The binder covers a surface of the IS200/IS605 family transposase from Mycobacteroides abscessus that comprises the face and edge of a β-sheet, the adjoining loops and a nearby helix. The starting design is a 92-residue minibinder that lays its second helix across the sheet and pairs its first strand with the sheet's edge. All structures and statements about binding here come from computation, not experiment.

Target sequence: MDVRTAGPVVYSLQVQLIFTLKHRRGVFTQELLDRCEQVIGAICRIYGSELREFHGSADHVRLVVHHPPTVAISRLANNIQVISARRLRQEFPEHNLWSPSYFAATCGEPLATMAEYVEQHRRQRPP

Starting binder sequence: MDRLRELLREFLDDDVDDDEVEDAVRLFRIALRGPPPGSSIVVVGPNYAILVRIEGGTVVEVARFNGRDYDPDSPLARRLLEALREEYARQQ

Predicted starting complex, target first:
């Protein structure tokens, strides 16, 4: 477990996220990936989090993010996708939005916390 | 050839369309390349979440959340577990 935080916090949690491009209409260029990293890093900081690793490929990105326990992973992931798509579209209008599905993984932490969060959201949405 | 795709379509049933199934297939193929042992993995879609747990270098559990019906001991859940296990092994 990595103990790190953006402020005076005793600990932070680590999550790995993968976002893929919807419809595969284009591929990431290095220029787009560099900008994507910058934009996502700024979004993470707004949510009290830190982008620790960014790995881009032609059709997906893999992130390692450190976040405080008060930040819900699904909220972080959704906000990263929505805000980055909006910002990147302004600079690179030919590229697709993210697929609405994403991957999340925690290392050393039980996924029960994430599963409980997903279960809480299920109760607030129709089946 | 695409057993994972067919099983995911069946596992997710009416909650997803074909594009969402393809998104899930792609995510699993990417995601299973790198998780270390002891990782807990979730693939989250608009109307579902699939939990996968990896221990001892293999997939040991698959579960669905945000679905209508879930039985981890069902034949479908077991077949999906085996398909994910094969995909994980192939990526290592």
């Amino acid at each position: 477990m990595d103990v790190r935080t953006a402020g005076p916090v005793v600990y932070s949690l680590q999550v790995q996220l993968i976002f893929t491009l919807k419809h595969r209409r284009g591929v990431f260029t290095q220029e787009l990936l560099d900008r994507c990293e910058q934009v996502i890093g700024a979004i993470c900081r707004i949510y009290g989090s830190e982008l620790r690793e960014f790995h881009g490929s032609a059709d997906h990105v893999r992130l390692v993010v450190h976040h405080p326990p008060t930040v819900a992973i699904s909220r972080l992931a959704n906000n990263i996708q929505v805000i980055s798509a909006r910002r990147l579209r302004q600079e690179f209008p030919e590229h697709n939005l993210w697929s609405p599905s994403y991957f999340a993984a925690t290392c050393g932490e039980p996924l029960a916390t994430m599963a409980e969060y997903v279960e809480q959201h299920r109760r607030q949405r129709p089946p | 050839m695409d057993r994972l795709r067919e099983l995911l379509r069946e596992f997710l049933d009416d909650d997803v369309d074909d594009d969402e199934v393809e998104d899930a297939v792609r995510l699993f193929r990417i995601a299973l390349r790198g998780p270390p042992p002891g990782s807990s993995i979730v693939v989250v879609g608009p109307n579902y979440a699939i939990l996968v747990r990896i221990e001892g270098g293999t997939v040991v559990e698959v579960a669905r959340f945000n679905g209508r019906d879930y039985d981890p001991d069902s034949p479908l859940a077991r077949r999906l577990l085996e398909a994910l296990r094969e995909e994980y092994a192939r990526q290592q």

All substitutions are in the binder. Each mutant is made from, and compared with, the working design, meaning the best design up to that point.

## Mutant 1: P46M

Here P46M is predicted to keep binding steady. Methionine rests against target P100 as the loop proline does, and although a backbone hydrogen bond to target R125 disappears, little seems to depend on it. The substitution is not retained.

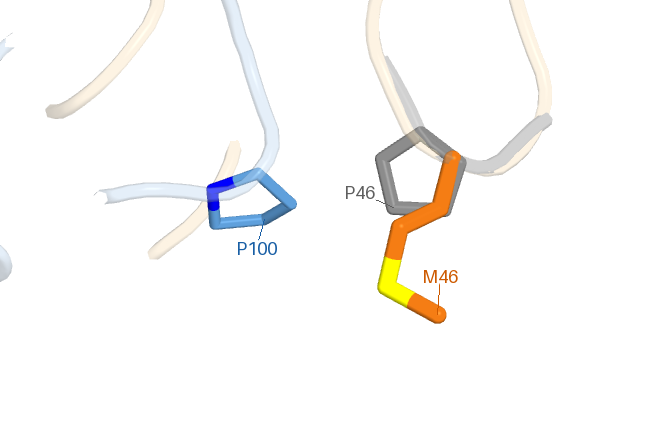
P46M beside target P100, with the old side chain gray, the new one orange and target residues blue. Dashes in these pictures mark polar contacts in a single prediction; the description keeps to bonds found in a majority of the models.

## Mutant 2: I30T

As far as binding the target goes, I30T is predicted to be neutral. This helix 2 position keeps its packing against target I18 and H60 and its backbone hydrogen bond to target R62. The binder shifts, however, separating its P46 from target P100 and its Y48 from target S101. Isoleucine stays.

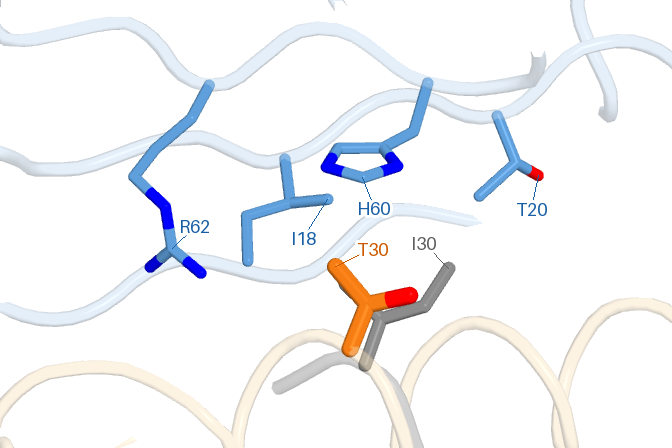
I30T with target I18, T20, H60 and R62.

## Mutant 3: A31L

If A31L is introduced, binding is expected to weaken greatly. The helix 2 alanine sits against target F103, whereas the leucine mutant cannot be placed reliably on the target. There is probably too little room for a larger side chain, and alanine is kept.

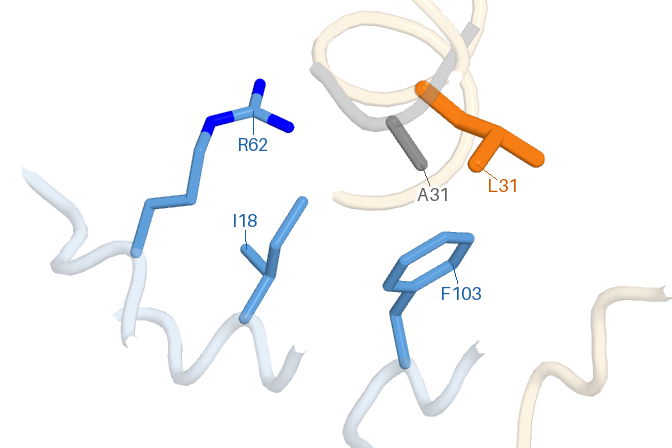
A31L with target I18, R62 and F103.

## Mutant 4: I41R

Here I41R lowers predicted binding and is discarded. The strand 1 isoleucine also lies against target F103. With arginine the binder's placement becomes uncertain, plausibly because a charged group is poorly accommodated on this nonpolar patch.

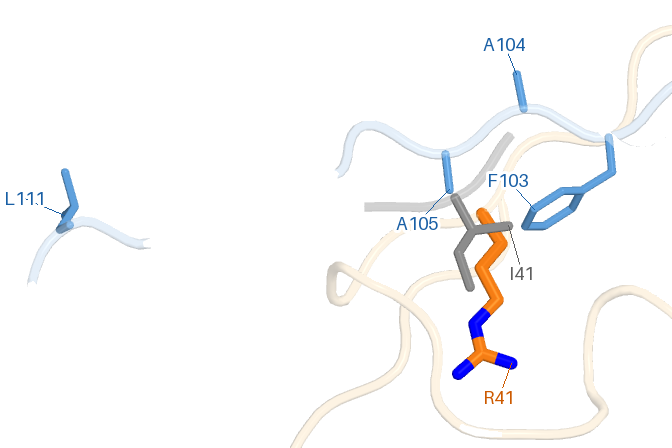
I41R with target F103, A104, A105 and L111.

## Mutant 5: L27V and A31S

For target binding, L27V with A31S is predicted to be highly detrimental. Binder L27, in helix 2, spans target I18, T20, S101 and Y102. Valine has less reach, and serine brings a hydroxyl toward target F103. Either could be responsible, but the mutant yields no dependable complex to inspect. Neither is kept.

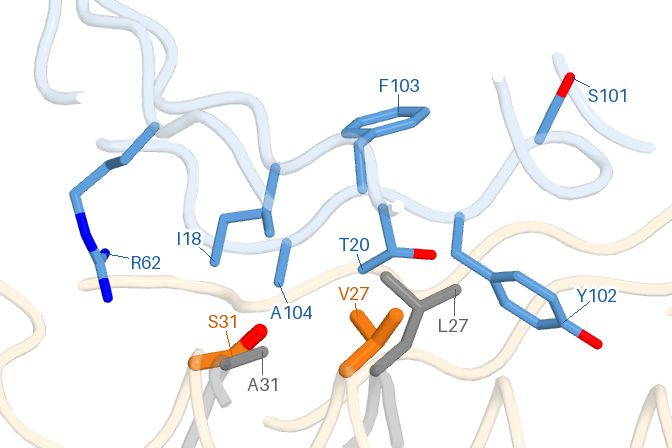
L27V and A31S with target I18, T20, S101, Y102 and F103.

## Mutant 6: R26S, I30Q, L51F and N66I

If R26S, I30Q, L51F and N66I are introduced together, binding is expected to fall sharply. Before substitution, binder R26 hydrogen-bonds to the backbone of target L21, I30 lies on target I18 and H60, L51 meets target L111, and N66 only grazes the target. The mutant's position is unresolved and the cause cannot be isolated. The set is dropped.

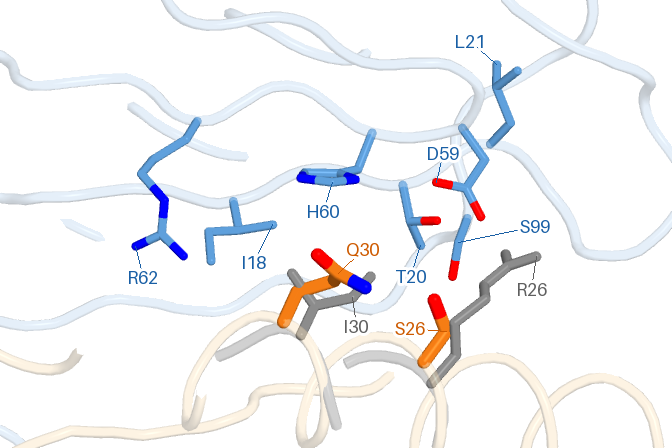
I30Q and R26S with target I18, T20, L21, D59 and H60.

## Mutant 7: F65R

Here F65R raises predicted binding. The strand 3 phenylalanine only brushes A115 and V118 of the target helix, whereas arginine settles against A115. Binder L51 now reaches that residue too, and binder S40 hydrogen-bonds to the backbone of target E109. A flexible, positive side chain may suit this rim, close to the target's acidic E119. This mutant becomes the working design.

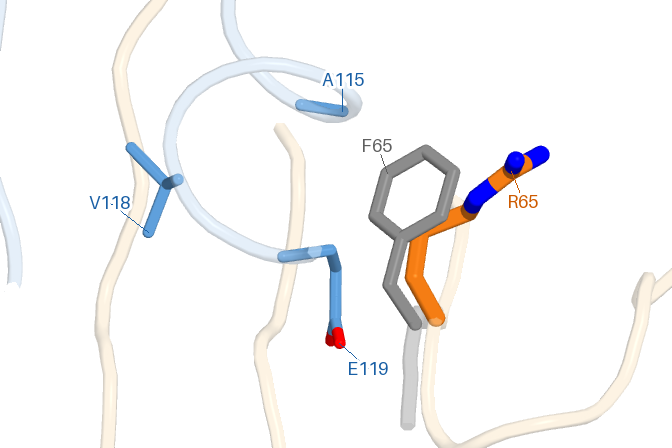
F65R with target A115, V118 and E119.

## Mutant 8: D19E and V42A

In terms of binding, D19E with V42A is predicted to be beneficial. Position 19, in helix 2, remains in only marginal contact near target H23. In strand 1, alanine preserves valine's backbone pairing with target A104 and its packing on target M114, while binder R53 gains a hydrogen bond to the backbone of target E109. The smaller residue may let the chains sit closer, although its effect is not separated from that of D19E. Both are carried forward.

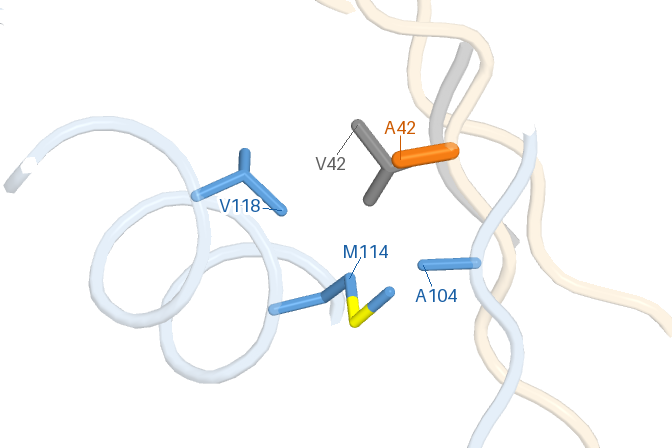
V42A with target A104, M114 and V118.

## Mutant 9: S40T and A42V

If S40T and A42V are introduced, binding is expected to weaken. Both strand 1 positions keep their backbone bonds, to target T106 and A104, but lose contact with target M114. Binder V44, L51 and R53 also release target V118, A115 and E109, respectively. Branched side chains may hold the target helix away, though the two substitutions cannot be judged separately. Neither is retained.

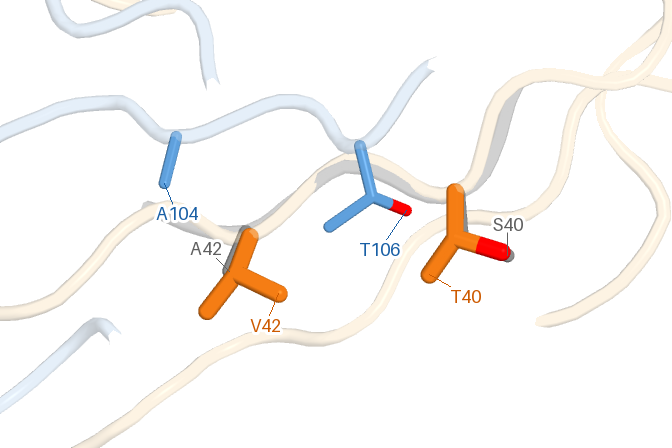
S40T and A42V with target A104 and T106.

## Mutant 10: D23N, G34N, G38D and I41M

Here the combination of D23N, G34N, G38D and I41M is predicted to strengthen binding. In the loop before strand 1, binder D38 forms a backbone hydrogen bond with target G108, which glycine only skims, while position 34 still makes no lasting contact. Binder M41 covers target F103 and A105 as isoleucine does. Binder N23 keeps the hydrogen bond to target S99 but loses that to H23.

Elsewhere, binder P36 and S40 gain packing on target C107 and L111, while binder Y48 loses its bond to target S101. Extended backbone pairing is a plausible explanation, but no single substitution can be credited. All four enter the working design.

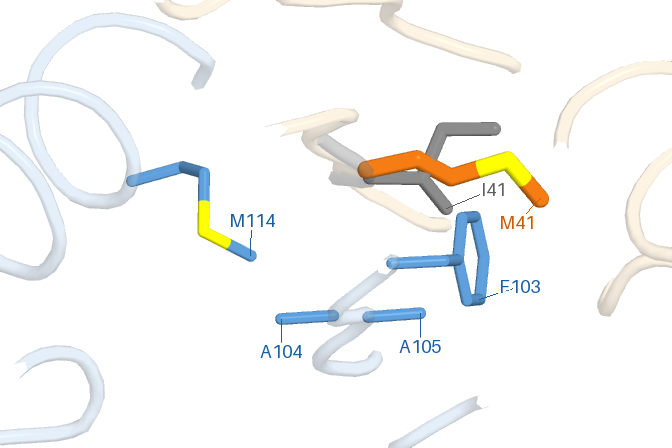
I41M with target F103, A104, A105 and M114.

## Mutant 11: E19G, R26Q, I30T and E61K

As far as binding goes, the set E19G, R26Q, I30T and E61K is predicted to be detrimental. Binder G19 gives up the contact with target H23. Binder Q26 replaces arginine's salt bridge to target D59 with a hydrogen bond and no longer bonds to the backbone of target L21. Positions 30 and 61 keep their partners, and I30T alone is neutral in an earlier background, so the losses at 19 and 26 are the likelier causes. The mutant is set aside.

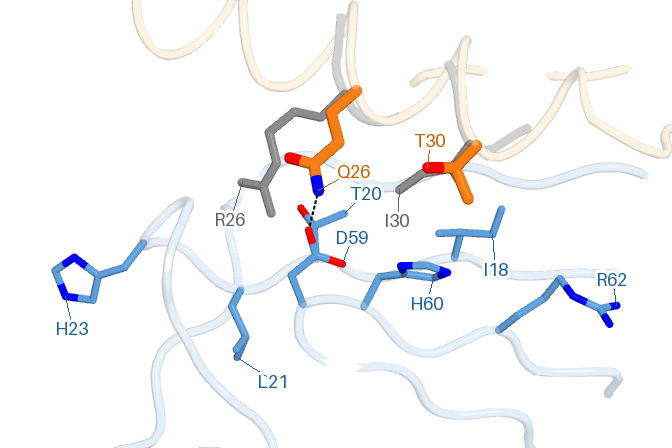
R26Q and I30T with target I18, T20, L21, D59 and H60.

## Mutant 12: R26Y, L27Q, A31S and G45N

If R26Y, L27Q, A31S and G45N are introduced, binding is expected to weaken markedly. Binder Y26 hydrogen-bonds to target D59 but cannot form a salt bridge. Binder Q27 bonds to the backbone of target I18 and still meets F103, yet loses leucine's packing on I18, T20, S101 and Y102. Binder S31 stays on target F103, and N45 gains contacts with target S101 and R122. The new polar contacts apparently cannot replace the lost packing and charge pairing. None is kept.

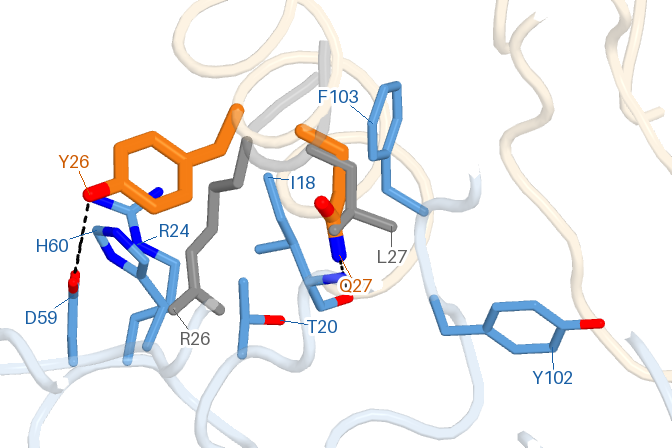
L27Q and R26Y with target I18, T20, D59, Y102 and F103.

## Mutant 13: E19T, L27V, A42Y and A63I

Here E19T, L27V, A42Y and A63I together lower predicted binding substantially. Binder V27 reaches only target S101 and F103, and Y42 keeps its backbone pairing but loses target M114. Binder T19 and I63 make no stable contact, and binder R26 loses its salt bridge to target D59. Too little bulk at 27 and too much at 42 would fit these changes, although neither is tested alone. The working design stands.

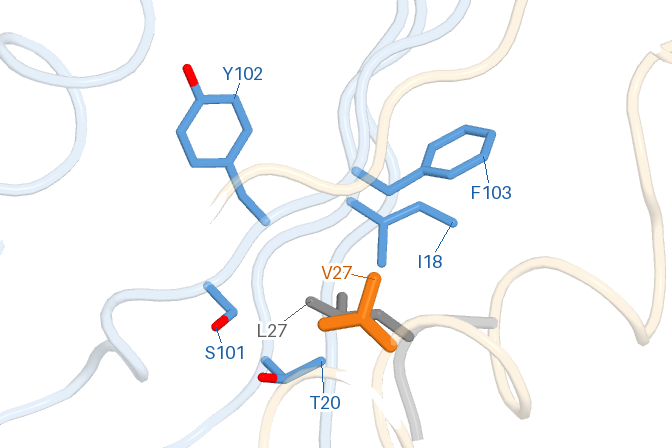
L27V with target I18, T20, S101, Y102 and F103.

## Mutant 14: A49V and E61R

For target binding, A49V with E61R is predicted to be neutral. Position 49, in strand 2, only grazes target V118 with either residue. In strand 3, arginine lies against target L111 as glutamate does, suggesting that this contact relies on the side chain's carbon stem more than its charge. The pair is not adopted.

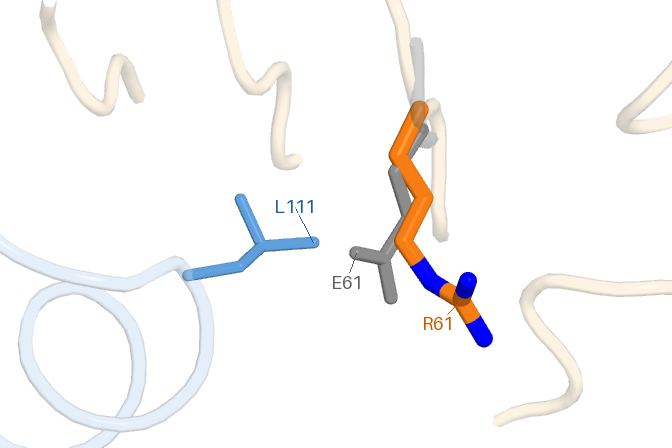
E61R beside target L111.

## Mutant 15: I30E

If I30E is introduced, binding is expected to decline. Glutamate retains target H60 and gains a backbone hydrogen bond to target R62, but loses target I18. Since the tolerated threonine keeps that contact, an uncharged side chain able to cover I18 seems preferable. Isoleucine remains.

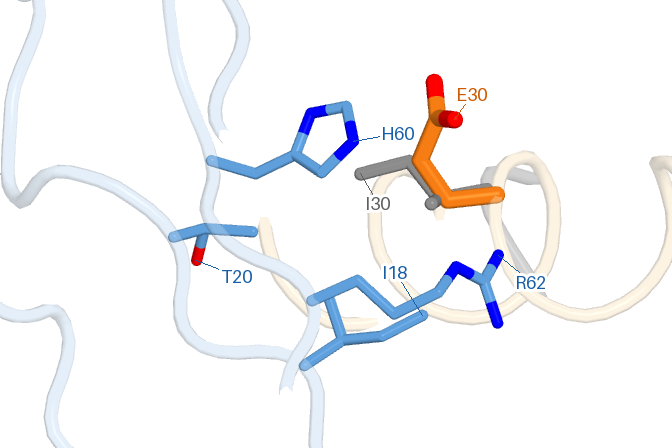
I30E with target I18, T20, H60 and R62.

## Mutant 16: N66L

Here N66L leaves predicted binding about the same. The loop asparagine scarcely reaches target V118 and E119, whereas leucine packs against both and against target R122. The contacts do not explain why this brings no gain, and the substitution is not kept.

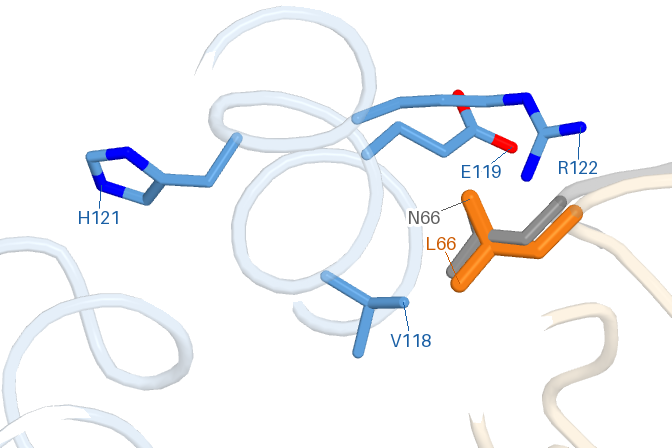
N66L with target V118, E119, H121 and R122.

## Mutant 17: R33L and S40G

In terms of binding, R33L with S40G is predicted to be detrimental. Position 33, in helix 2, loses only a faint contact with target H60. Binder G40 still pairs with target T106 but lacks serine's hydrogen bond to the target E109 backbone and its packing on L111. Binder P36 also leaves target C107. The missing serine side chain is the more probable cause, and both substitutions are discarded.

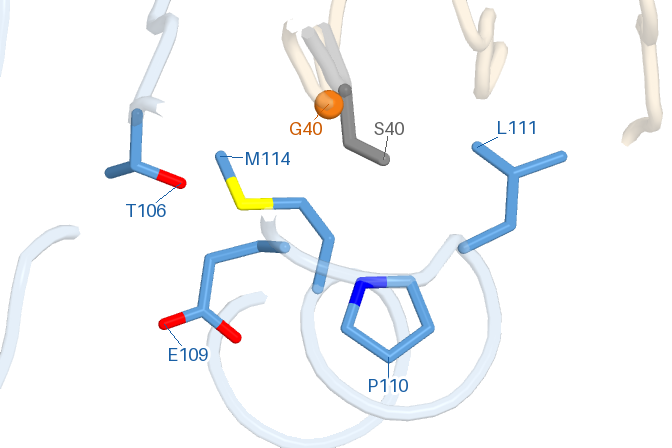
S40G with target T106, E109, L111 and M114.

## Mutant 18: V44S and R53V

If V44S and R53V are introduced, binding is expected to drop steeply. Binder S44, in strand 1, keeps its backbone bond and packing with target Y102 but loses target V118. Binder V53 packs on target L111, which arginine only brushes, while binder S40 and P36 lose target L111 and C107. Placing a small polar residue between nonpolar partners at 44 may be costly, but R53V could also contribute. Neither is retained.

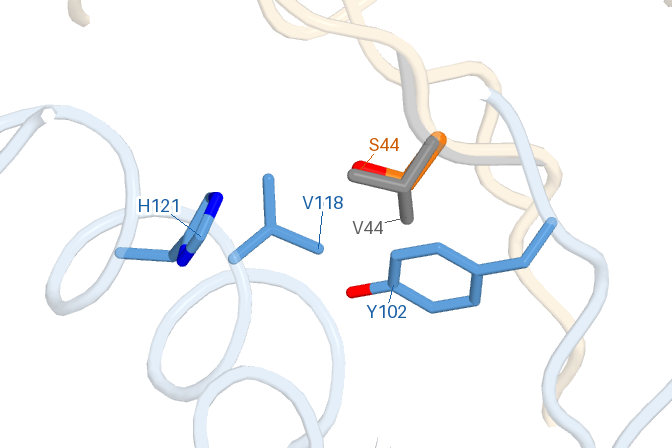
V44S with target Y102, V118 and H121.

## The resulting design and what the target favors

The best design overall is mutant 10, which carries D19E, D23N, G34N, G38D, I41M, V42A and F65R. It is predicted to bind far better than the starting design, with a confidently modelled interface.

Final binder sequence: MDRLRELLREFLDDDVDDEEVENAVRLFRIALRNPPPDSSMAVVGPNYAILVRIEGGTVVEVARRNGRDYDPDSPLARRLLEALREEYARQQ

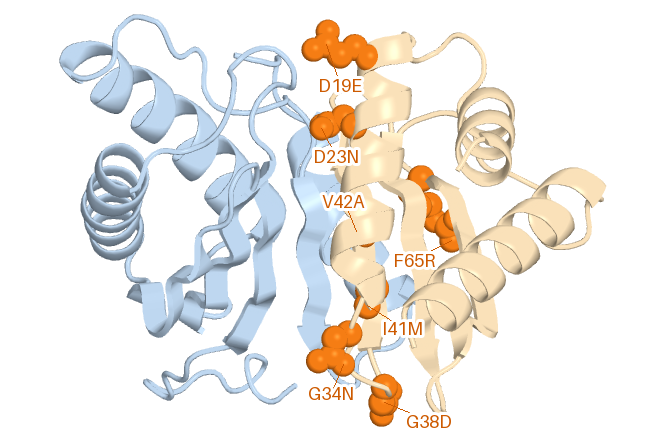
The final complex, with the target pale blue, the binder pale orange and side chains that differ from the start as orange spheres.

The predictions favor a binder whose residues 38, 40, 42 and 44 pair through their backbones with target G108, T106, A104 and Y102. Along this edge, the preferred side chains are serine at 40, to bond with target E109, a small alanine at 42 against target M114, and nonpolar residues at 41 and 44, against target F103 and V118. On the sheet face, they favor binder L27 for its broad packing, a small residue at 31, an uncharged residue covering target I18 at 30, and R26 paired with target D59. Beside the target helix, binder L51 supplies packing and arginine is preferred to phenylalanine at 65, while positions 46, 49, 61 and 66 appear more tolerant.

The predictions argue most directly against leucine at 31, glutamate at 30 and arginine at 41. On the weaker evidence of combined substitutions, they also discourage shorter or polar residues at 27 and 44, bulk at 42, and replacing R26 or S40.